What a Helical Minibinder Needs Against uL29m

The target is uL29m from a rosid plant, a protein of the large ribosomal subunit in mitochondria; the sequence used here may be only one domain of it. The binder is an 87-residue minibinder. Every structure and every verdict on binding below comes from computed predictions, not from a laboratory measurement.

Target sequence: MISISYEKNMLMTQRQMLNAQNLRFPNPERLPKVRKSMCRIKHVLTERAIEEPDSRRSAEMKRMINAL
Starting binder sequence: MMTKQWLRNFIRVIRKLKRKKPEFRRILRRIEIVTKMALFLIEIEEELEREPGRPSEEERRLIRETLQELLELVERGHRIVMKIKNQ

A model of the two together, with the target as the first chain:
Amino acid sequence: MISISYEKNMLMTQRQMLNAQNLRFPNPERLPKVRKSMCRIKHVLTERAIEEPDSRRSAEMKRMINAL
Amino acid sequence: MMTKQWLRNFIRVIRKLKRKKPEFRRILRRIEIVTKMALFLIEIEEELEREPGRPSEEERRLIRETLQELLELVERGHRIVMKIKNQ
């Protein structure tokens, strides 16, 4: 009785560790591309905020950029 | 369909799960970051729609394409979160 419960608990722990090892997110090659795209978007928004003549709207754009 | 409210709710689920299952904290952190980026871009797109023509078409395309990538990653992350919850 005890040996059966022990073996079942060991299989569950091993499976949990294997699942943790196999959970890779995001793909290593996709993360740098997404970060680069986010940086380019941040740059676009920063240029727009600098060029915006309405000071209220410029401040709003800068607030959005800083939330990144 | 992944709306702003769905993404906000998903972030709360992720944060709660990080506390309950600290052995998965690193992957849950990465899923949270991607989800926050997606939510941010949706808010940016809504702001840009109020002022059509300010960004170039190429800049708008960049934002939409990046959002599409992020939402695909969020969908994959959601499947992982559900798998972790069932552990």

The site on the target is mostly helical, with a loop at one end. That loop, from N22 to P26, displays F25. Along the helices runs a greasy strip that includes V34, M38, I41, V44, L45 and M64. Around it stand charged residues: the bases R30, R40, R48 and R57, and the acids E52 and E60. The binder meets this surface with its second and third helices and the loop between them. Each candidate below is compared with the current lead, the best design up to that point.

1. I would like to ask, if you don't mind, whether F24T/I31R/E47A is bad news for the binding of the binder. F24 is in a loop; I31 and E47 are on helix 2.
Prediction: Yes, very bad news; the candidate falls far behind and the current lead stays. In the lead, I31 lies against the target's F25, E47 touches M64 but sits near the like-charged E60, and F24 has no steady contact. The candidate yields no trustworthy docked structure, so its new contacts can't be read. A charged arginine facing F25 may be part of the trouble, but the three substitutions are not separated.

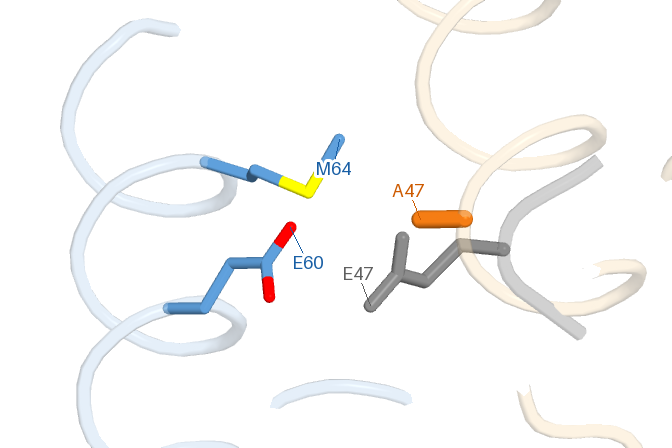
Close-up of E47A near the target's E60 and M64, with the old side chain gray, the new one orange and the target's residues blue. The close-ups each come from a single predicted structure, whose polar contacts are dashed; the text counts only contacts that most of the models share.

2. Rank R30Y/E43A/I63M against the current lead: which binds the target more strongly? R30 and E43 are on helix 2, I63 on helix 3.
Prediction: The current lead binds more strongly, and it stays. R30 rests on the target's F25 and P26, whereas Y30 finds no steady partner. A43 makes only the faint contact with M64 that E43 made, and M63 still meets I41. The whole pose moves: I27 leaves F25, and R54 loses both its backbone hydrogen bond to R48 and its salt bridge with E52. Those losses plausibly explain the drop, though not which substitution sets them off.

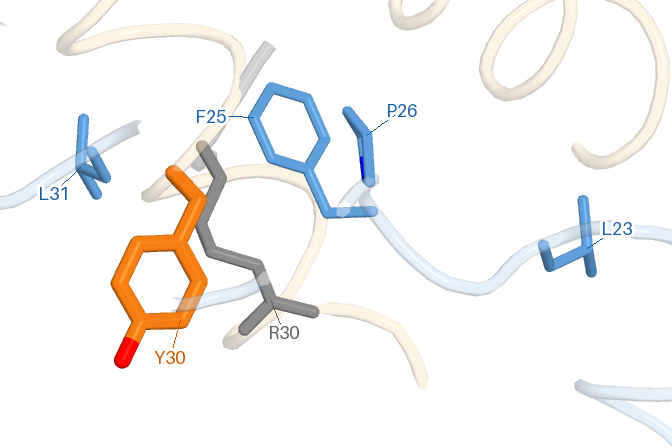
Close-up of R30Y with the target's L23, F25, P26 and L31.

3. I am working through a panel of designs and would really appreciate your view: does L41A/E59K/L62F make the binder stick better to the target? L41 is on helix 2, E59 and L62 on helix 3.
Prediction: No, it makes binding worse, and the current lead stays. In the lead, L41 covers the target's M38 and I41, L62 covers R40 and I41, and E59 touches V44 while forming a salt bridge with R48. No reliable pose emerges for the candidate. One likely factor is E59K, which would set a positive charge where R48 has a negative partner, but the trio can't be untangled.

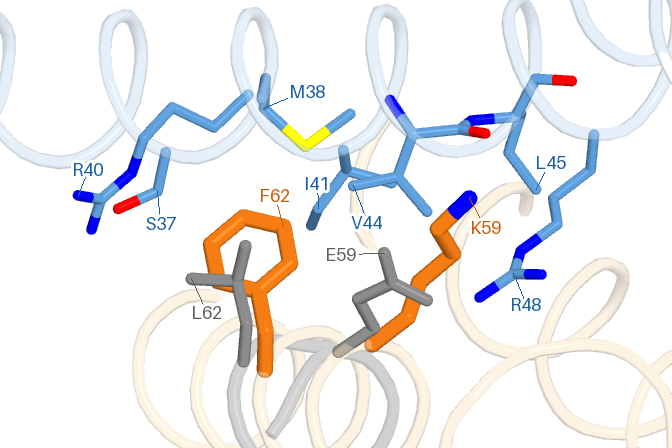
Close-up of L62F and E59K, the variant laid onto the earlier design's pose, with the target's S37, M38, R40, I41, V44, L45 and R48.

4. Is it true, as my colleague thinks, that the E72Q/I84L variant of the binder binds the target more poorly than the current lead? I would value your opinion. Both residues are on helix 3.
Prediction: No, binding is comparable, and the current lead is kept. E72 has a salt bridge with the target's R30; Q72 replaces it with a hydrogen bond to the same residue. L84 merely grazes L23, where I84 had nothing steady. Nearby, E47 swaps its place by E60 and M64 for a salt bridge with R57, and E51 moves off R57. Keeping a polar partner for R30 probably softens the loss of charge.

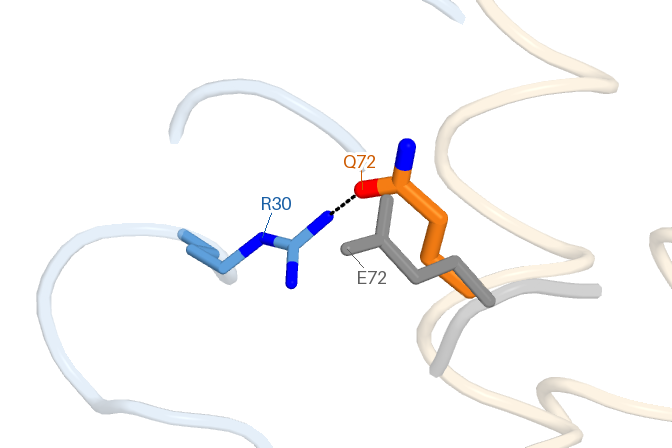
Close-up of E72Q beside the target's R30.

5. What would you expect if F40R/R76E were applied to the binder and then tested against the target? F40 is on helix 2, R76 on helix 3.
Prediction: Expect stronger binding, probably; this candidate becomes the current lead. F40 lies on the target's M38, M64 and L68. R40 instead rests on A67 and its side chain hydrogen-bonds to that residue's backbone. R76 sits near the like-charged R30, while E76 settles against F25 and P26. I44 also gains L68 and F24 gains N19, though L41 lets go of M38. Removing the repulsion at R30 is a reasonable explanation, but the two substitutions arrive together.

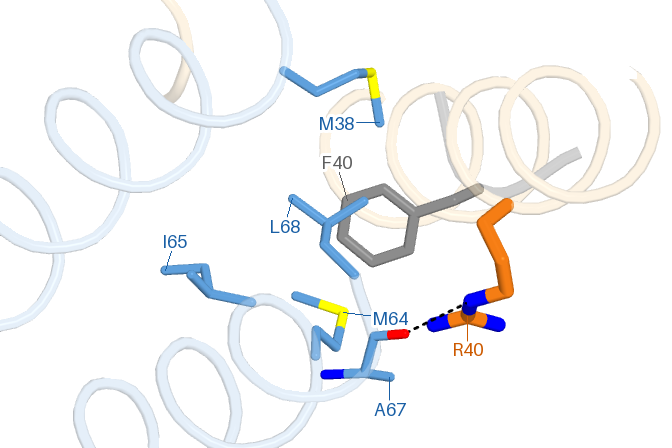
Close-up of F40R with the target's M38, M64, I65, A67 and L68.

6. Could you kindly advise me whether M37N/E51H weakens or strengthens the grip of this binder on the target? M37 is on helix 2, E51 in the loop that follows it.
Prediction: Strengthens it, and the candidate becomes the current lead. M37 touches the target's R35 and M38; N37 keeps only M38. E51 has a faint contact with R57, whereas H51 sits firmly against R57 and hydrogen-bonds to it. L41 regains M38, and L73 adds L31. The firmer hold on R57 may be what helps, though nothing here isolates H51 from N37.

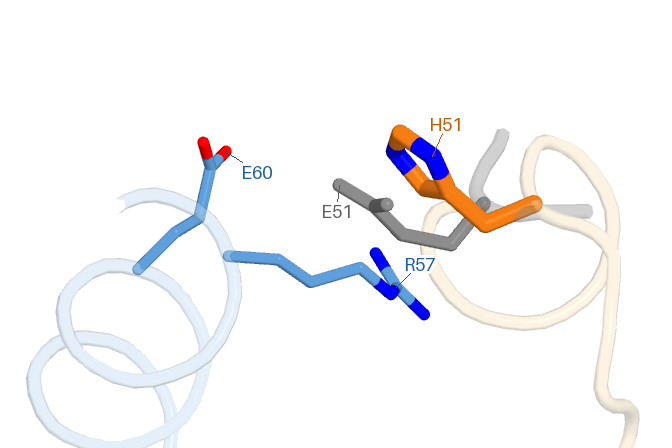
Close-up of E51H with the target's R57 and E60.

7. I would like to ask, if you don't mind, whether L70E/I80L is bad news for the binding of the binder. Both positions are on helix 3.
Prediction: No, neither good nor bad; the current lead stays. E70 still lies against the target's V34, as L70 does, and L80 still touches F25, as I80 does. Exchanging isoleucine for leucine keeps a greasy side chain of similar size, which fits the flat result. A glutamate beside V34 looks less natural, and the contacts don't show why it is tolerated.

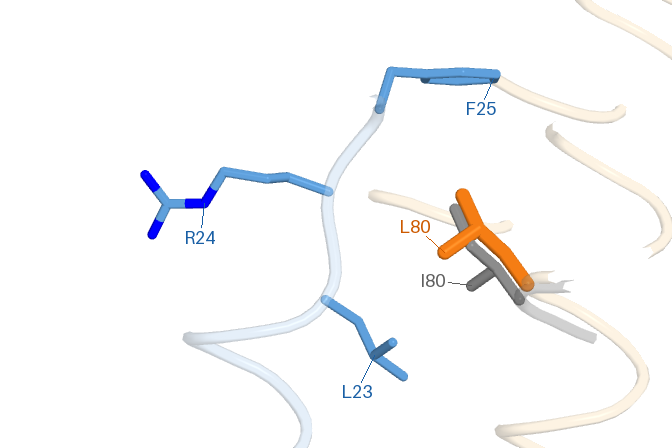
Close-up of I80L with the target's L23, R24 and F25.

8. Rank L41F/L70W against the current lead: which binds the target more strongly? L41 is on helix 2, L70 on helix 3.
Prediction: The current lead binds far more strongly, and it stays. F41 keeps the target's I41 but loses M38, while W70 holds V34 and reaches M38. The pose shifts, and both N37 and T66 let go of M38. Two larger aromatic side chains may be too bulky for this part of the interface, but the pair doesn't show which one matters more.

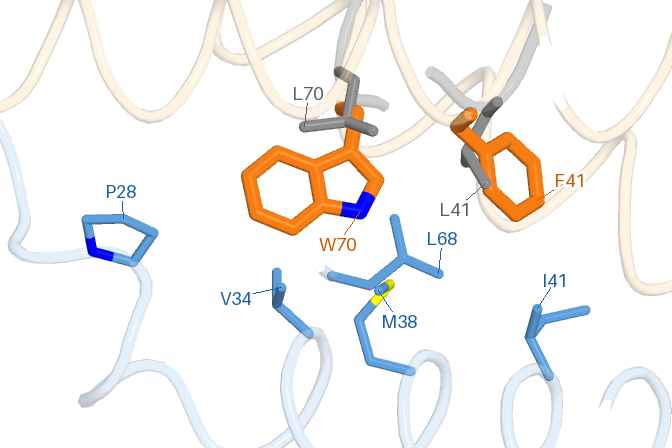
Close-up of L41F and L70W with the target's P28, V34, M38, I41 and L68.

9. I am working through a panel of designs and would really appreciate your view: does N37F/L70M make the binder stick better to the target? N37 is on helix 2, L70 on helix 3.
Prediction: No, it makes binding much worse, and the current lead stays. Both new side chains find partners: F37 stays on the target's M38, and M70 touches V34 and M38. Elsewhere, E69 loses its salt bridge with R30, T66 leaves M38 and L73 leaves L31, while I27 gains R24 and E59 rests on R48. These changes don't clearly account for so large a fall.

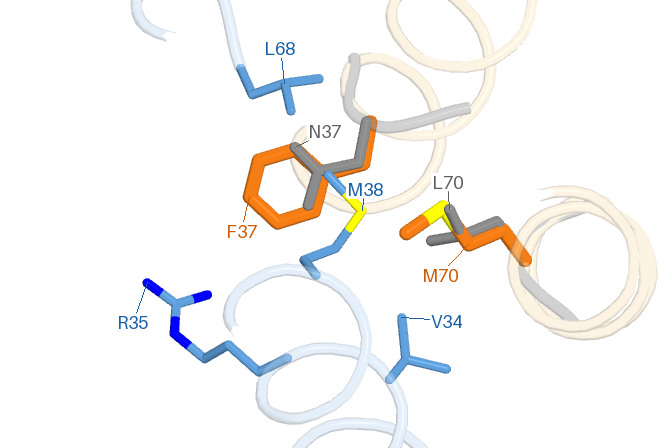
Close-up of L70M and N37F with the target's V34, R35, M38 and L68.

10. Is it true, as my colleague thinks, that the I31L/E59W variant of the binder binds the target more poorly than the current lead? I would value your opinion. I31 is on helix 2, E59 on helix 3.
Prediction: Yes, your colleague is right, and the current lead stays. L31 keeps the contact with the target's F25. W59 spreads over I41, V44 and L45 but gives up the salt bridge with R48. E76 also leaves F25 and K83 leaves L23, despite small gains by E23 at A20 and I27 at R24. The lost charge pairing at R48 is a likely cause, though not an isolated one.

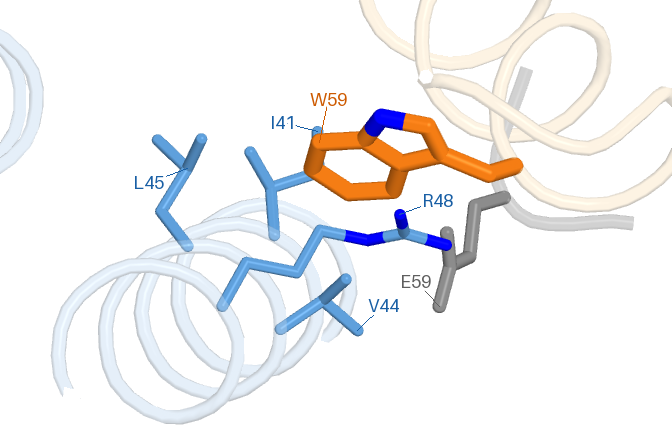
Close-up of E59W with the target's I41, V44, L45 and R48.

11. What would you expect if R30T/E47F/R79P were applied to the binder and then tested against the target? R30 and E47 are on helix 2, R79 on helix 3.
Prediction: Expect stronger binding, probably; the candidate becomes the current lead. R30 only skims the target's F25 and L31, while T30 rests properly on both. E47 touches M64 close to the like-charged E60; F47 covers E60, M61 and M64. Position 79 has no steady contact either way. I80 trades F25 for L23 and R24, and F24 leaves A20. Replacing an acid near E60 with a greasy ring that meets two methionines probably helps, but the share due to each substitution is unknown.

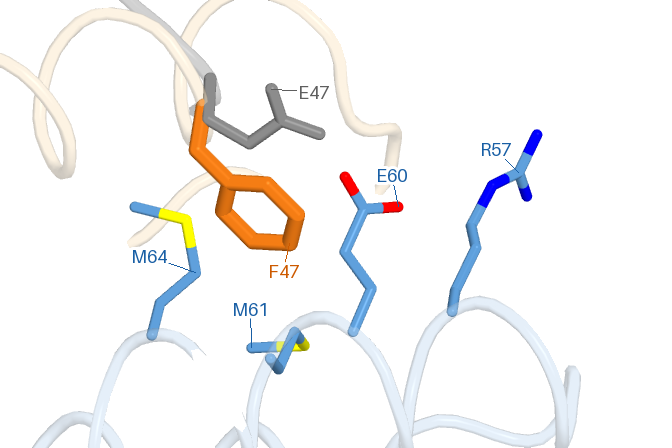
Close-up of E47F with the target's R57, E60, M61 and M64.

12. Could you kindly advise me whether I27K/I44V weakens or strengthens the grip of this binder on the target? Both residues are on helix 2.
Prediction: Neither, the grip is essentially unchanged, and the current lead stays. I27 lies on the target's F25; K27 turns to L23, touching it and hydrogen-bonding to its backbone through the side chain. V44 keeps L45 and M64 but loses L68. T30 also leaves F25, while P79 gains A20. The new contacts at L23 may offset what is lost.

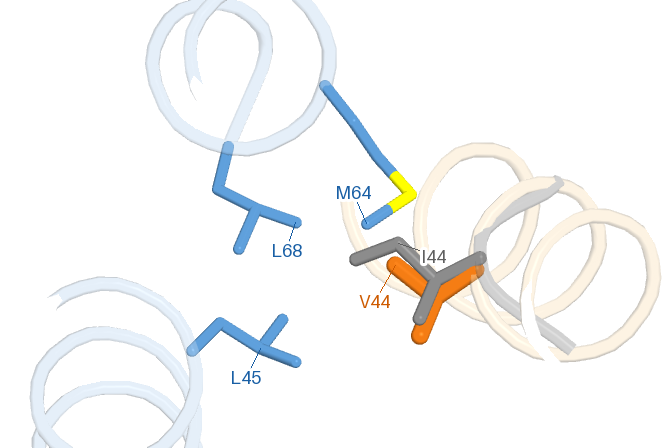
Close-up of I44V, the old binder laid onto the new pose, with the target's L45, M64 and L68.

13. I would like to ask, if you don't mind, whether T30I/I31L is bad news for the binding of the binder. These are neighbors on helix 2.
Prediction: No, neither good nor bad; the current lead stays. I30 meets the target's F25 and L31 just as T30 does, and L31 of the binder still lies on F25. R40 loses its hydrogen bond to the backbone of A67. Since both new side chains are greasy and keep their partners, a level result is unsurprising.

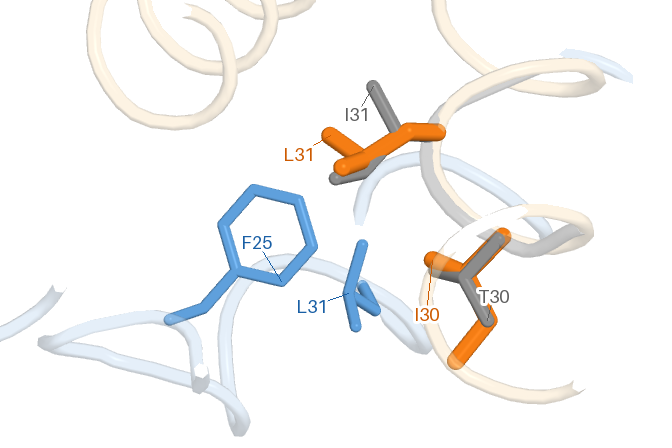
Close-up of T30I and I31L, the old binder laid onto the new pose, with the target's F25 and L31.

14. Rank R40I/L41V/K83L against the current lead: which binds the target more strongly? R40 and L41 are on helix 2, K83 on helix 3.
Prediction: Neither; they look equivalent, and the current lead is kept. R40 touches the target's A67 and L68 and hydrogen-bonds to the backbone of A67. I40 gives up that bond but adds M64. V41 keeps M38 and I41, while L83 only brushes A20 and L23. Small gains appear at I44, L48 and L62. Greasy contact at position 40 seems able to stand in for the polar one.

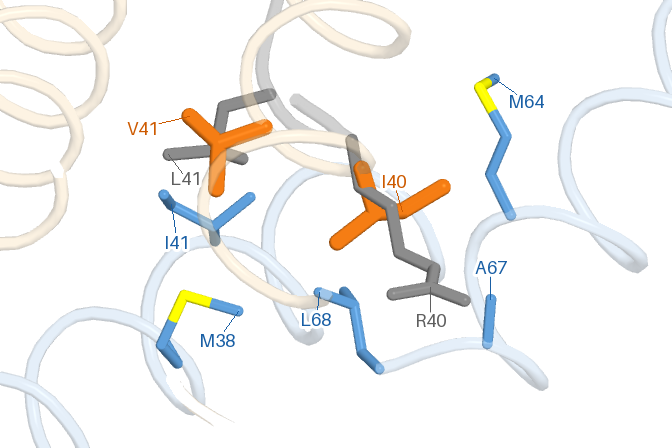
Close-up of R40I and L41V with the target's M38, I41, M64, A67 and L68.

15. I am working through a panel of designs and would really appreciate your view: does S56W/G77H make the binder stick better to the target? S56 is in the loop after helix 2, G77 on helix 3.
Prediction: No, it makes binding worse, and the current lead stays. W56 lies on the target's R48 and M61, where S56 had only a light touch on R48; H77 reaches P26, where G77 just met F25. F24 gains M17 and L18, and the backbone of P55 hydrogen-bonds to R48. Yet I31 and E76 both leave F25, and L73 leaves L31. The larger side chains may win new contacts at the expense of those around F25.

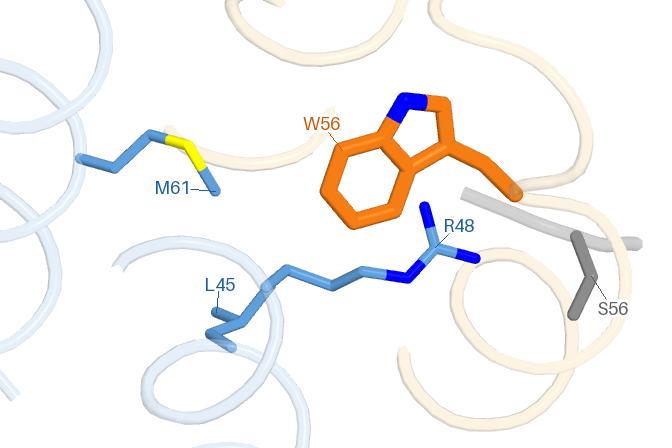
Close-up of S56W with the target's L45, R48 and M61.

16. Is it true, as my colleague thinks, that the L62F/E69H variant of the binder binds the target more poorly than the current lead? I would value your opinion. Both residues are on helix 3.
Prediction: No, binding is comparable, and the current lead stays. F62 keeps the target's R40 and I41 and adds S37. H69 loses the salt bridge with R30 and only grazes V34, and R40 of the binder drops its hydrogen bond to the backbone of A67. The wider contact of F62 may compensate for these losses.

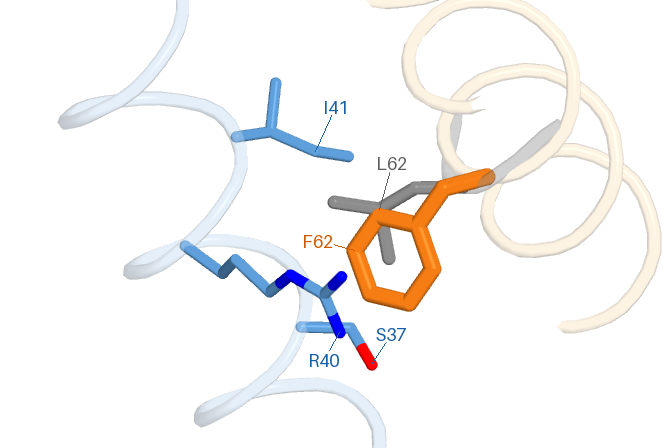
Close-up of L62F with the target's S37, R40 and I41.

17. What would you expect if L41Q/E59L/L73Y were applied to the binder and then tested against the target? L41 is on helix 2, E59 and L73 on helix 3.
Prediction: Expect much weaker binding, likely; the current lead stays. In the lead, L41 covers the target's M38 and I41, E59 touches V44 and pairs with R48, and L73 meets F25, R30, L31 and V34. The candidate gives no dependable pose, so its contacts remain unknown. A polar glutamine at a greasy contact and the loss of the charge facing R48 could both contribute.

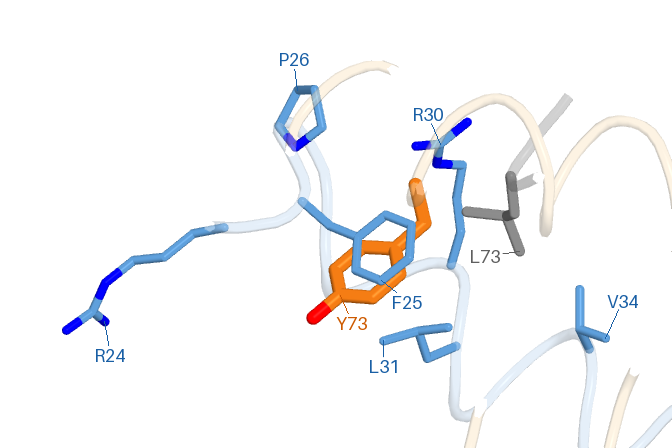
Close-up of L73Y, the variant laid onto the earlier design's pose, with the target's R24, F25, P26, R30, L31 and V34.

18. Could you kindly advise me whether I27K/E75R/K83T weakens or strengthens the grip of this binder on the target? I27 is on helix 2, E75 and K83 on helix 3.
Prediction: Neither, the grip is essentially unchanged, and the current lead stays. K27 again exchanges the target's F25 for L23, with a side-chain hydrogen bond to its backbone. Position 75 has no steady contact before or after. T83 keeps L23 and adds A20. T30 leaves F25, but I80 gains it. As losses and gains are both modest, a level result seems reasonable.

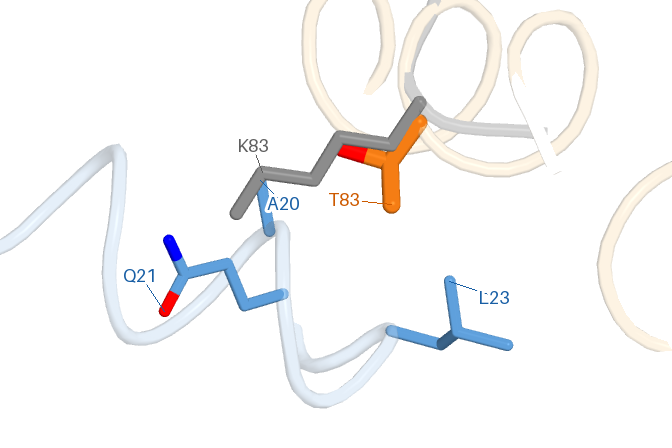
Close-up of K83T, the old binder laid onto the new pose, with the target's A20, Q21 and L23.

The best design overall is therefore the one that came from R30T/E47F/R79P, built on F40R/R76E and M37N/E51H. It is predicted to bind far more strongly than the starting design.

Final binder sequence: MMTKQWLRNFIRVIRKLKRKKPEFRRILRTIEIVTKNALRLIEIEEFLERHPGRPSEEERRLIRETLQELLELVEEGHPIVMKIKNQ

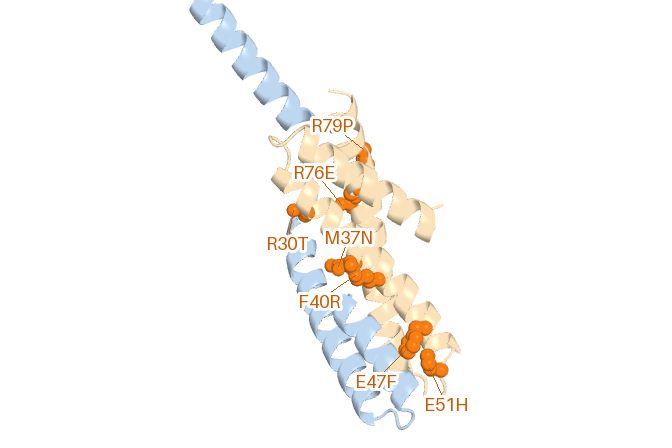
The whole final complex, target pale blue and binder pale orange, with the side chains that differ from the start shown as orange spheres.

What, then, does this target want from a binder? The predictions favor greasy side chains along its greasy strip. Binder L41 serves the target's M38 and I41; valine is tolerated there, while alanine, phenylalanine and glutamine appear only in candidates that lose ground. L62 and I63 cover I41, and position 62 can probably accept phenylalanine. I44 and F47 meet M64, and F47 also avoids placing an acid beside E60.

Around the target's F25, the predictions favor I31 or leucine, with L73 close by. Position 27 can be isoleucine, or a lysine that turns to L23. Position 30 accepts threonine or isoleucine.

Charge should answer charge. E59 faces the target's R48, and lysine, tryptophan and leucine there all occur in weaker candidates, though always in company. E76 suits R30 better on paper than an arginine does, and in the final model it forms a salt bridge with it. Nearby E69 also pairs with R30, yet histidine there costs little in the one combination tried. R50 pairs with E60 and H51 hydrogen-bonds to R57; R50 was never varied.

What to avoid is less certain, because substitutions came in groups: arginine at 31, large aromatics at 37, 41, 56 and 70, and any trade that gives up contacts around F25 for new ones elsewhere.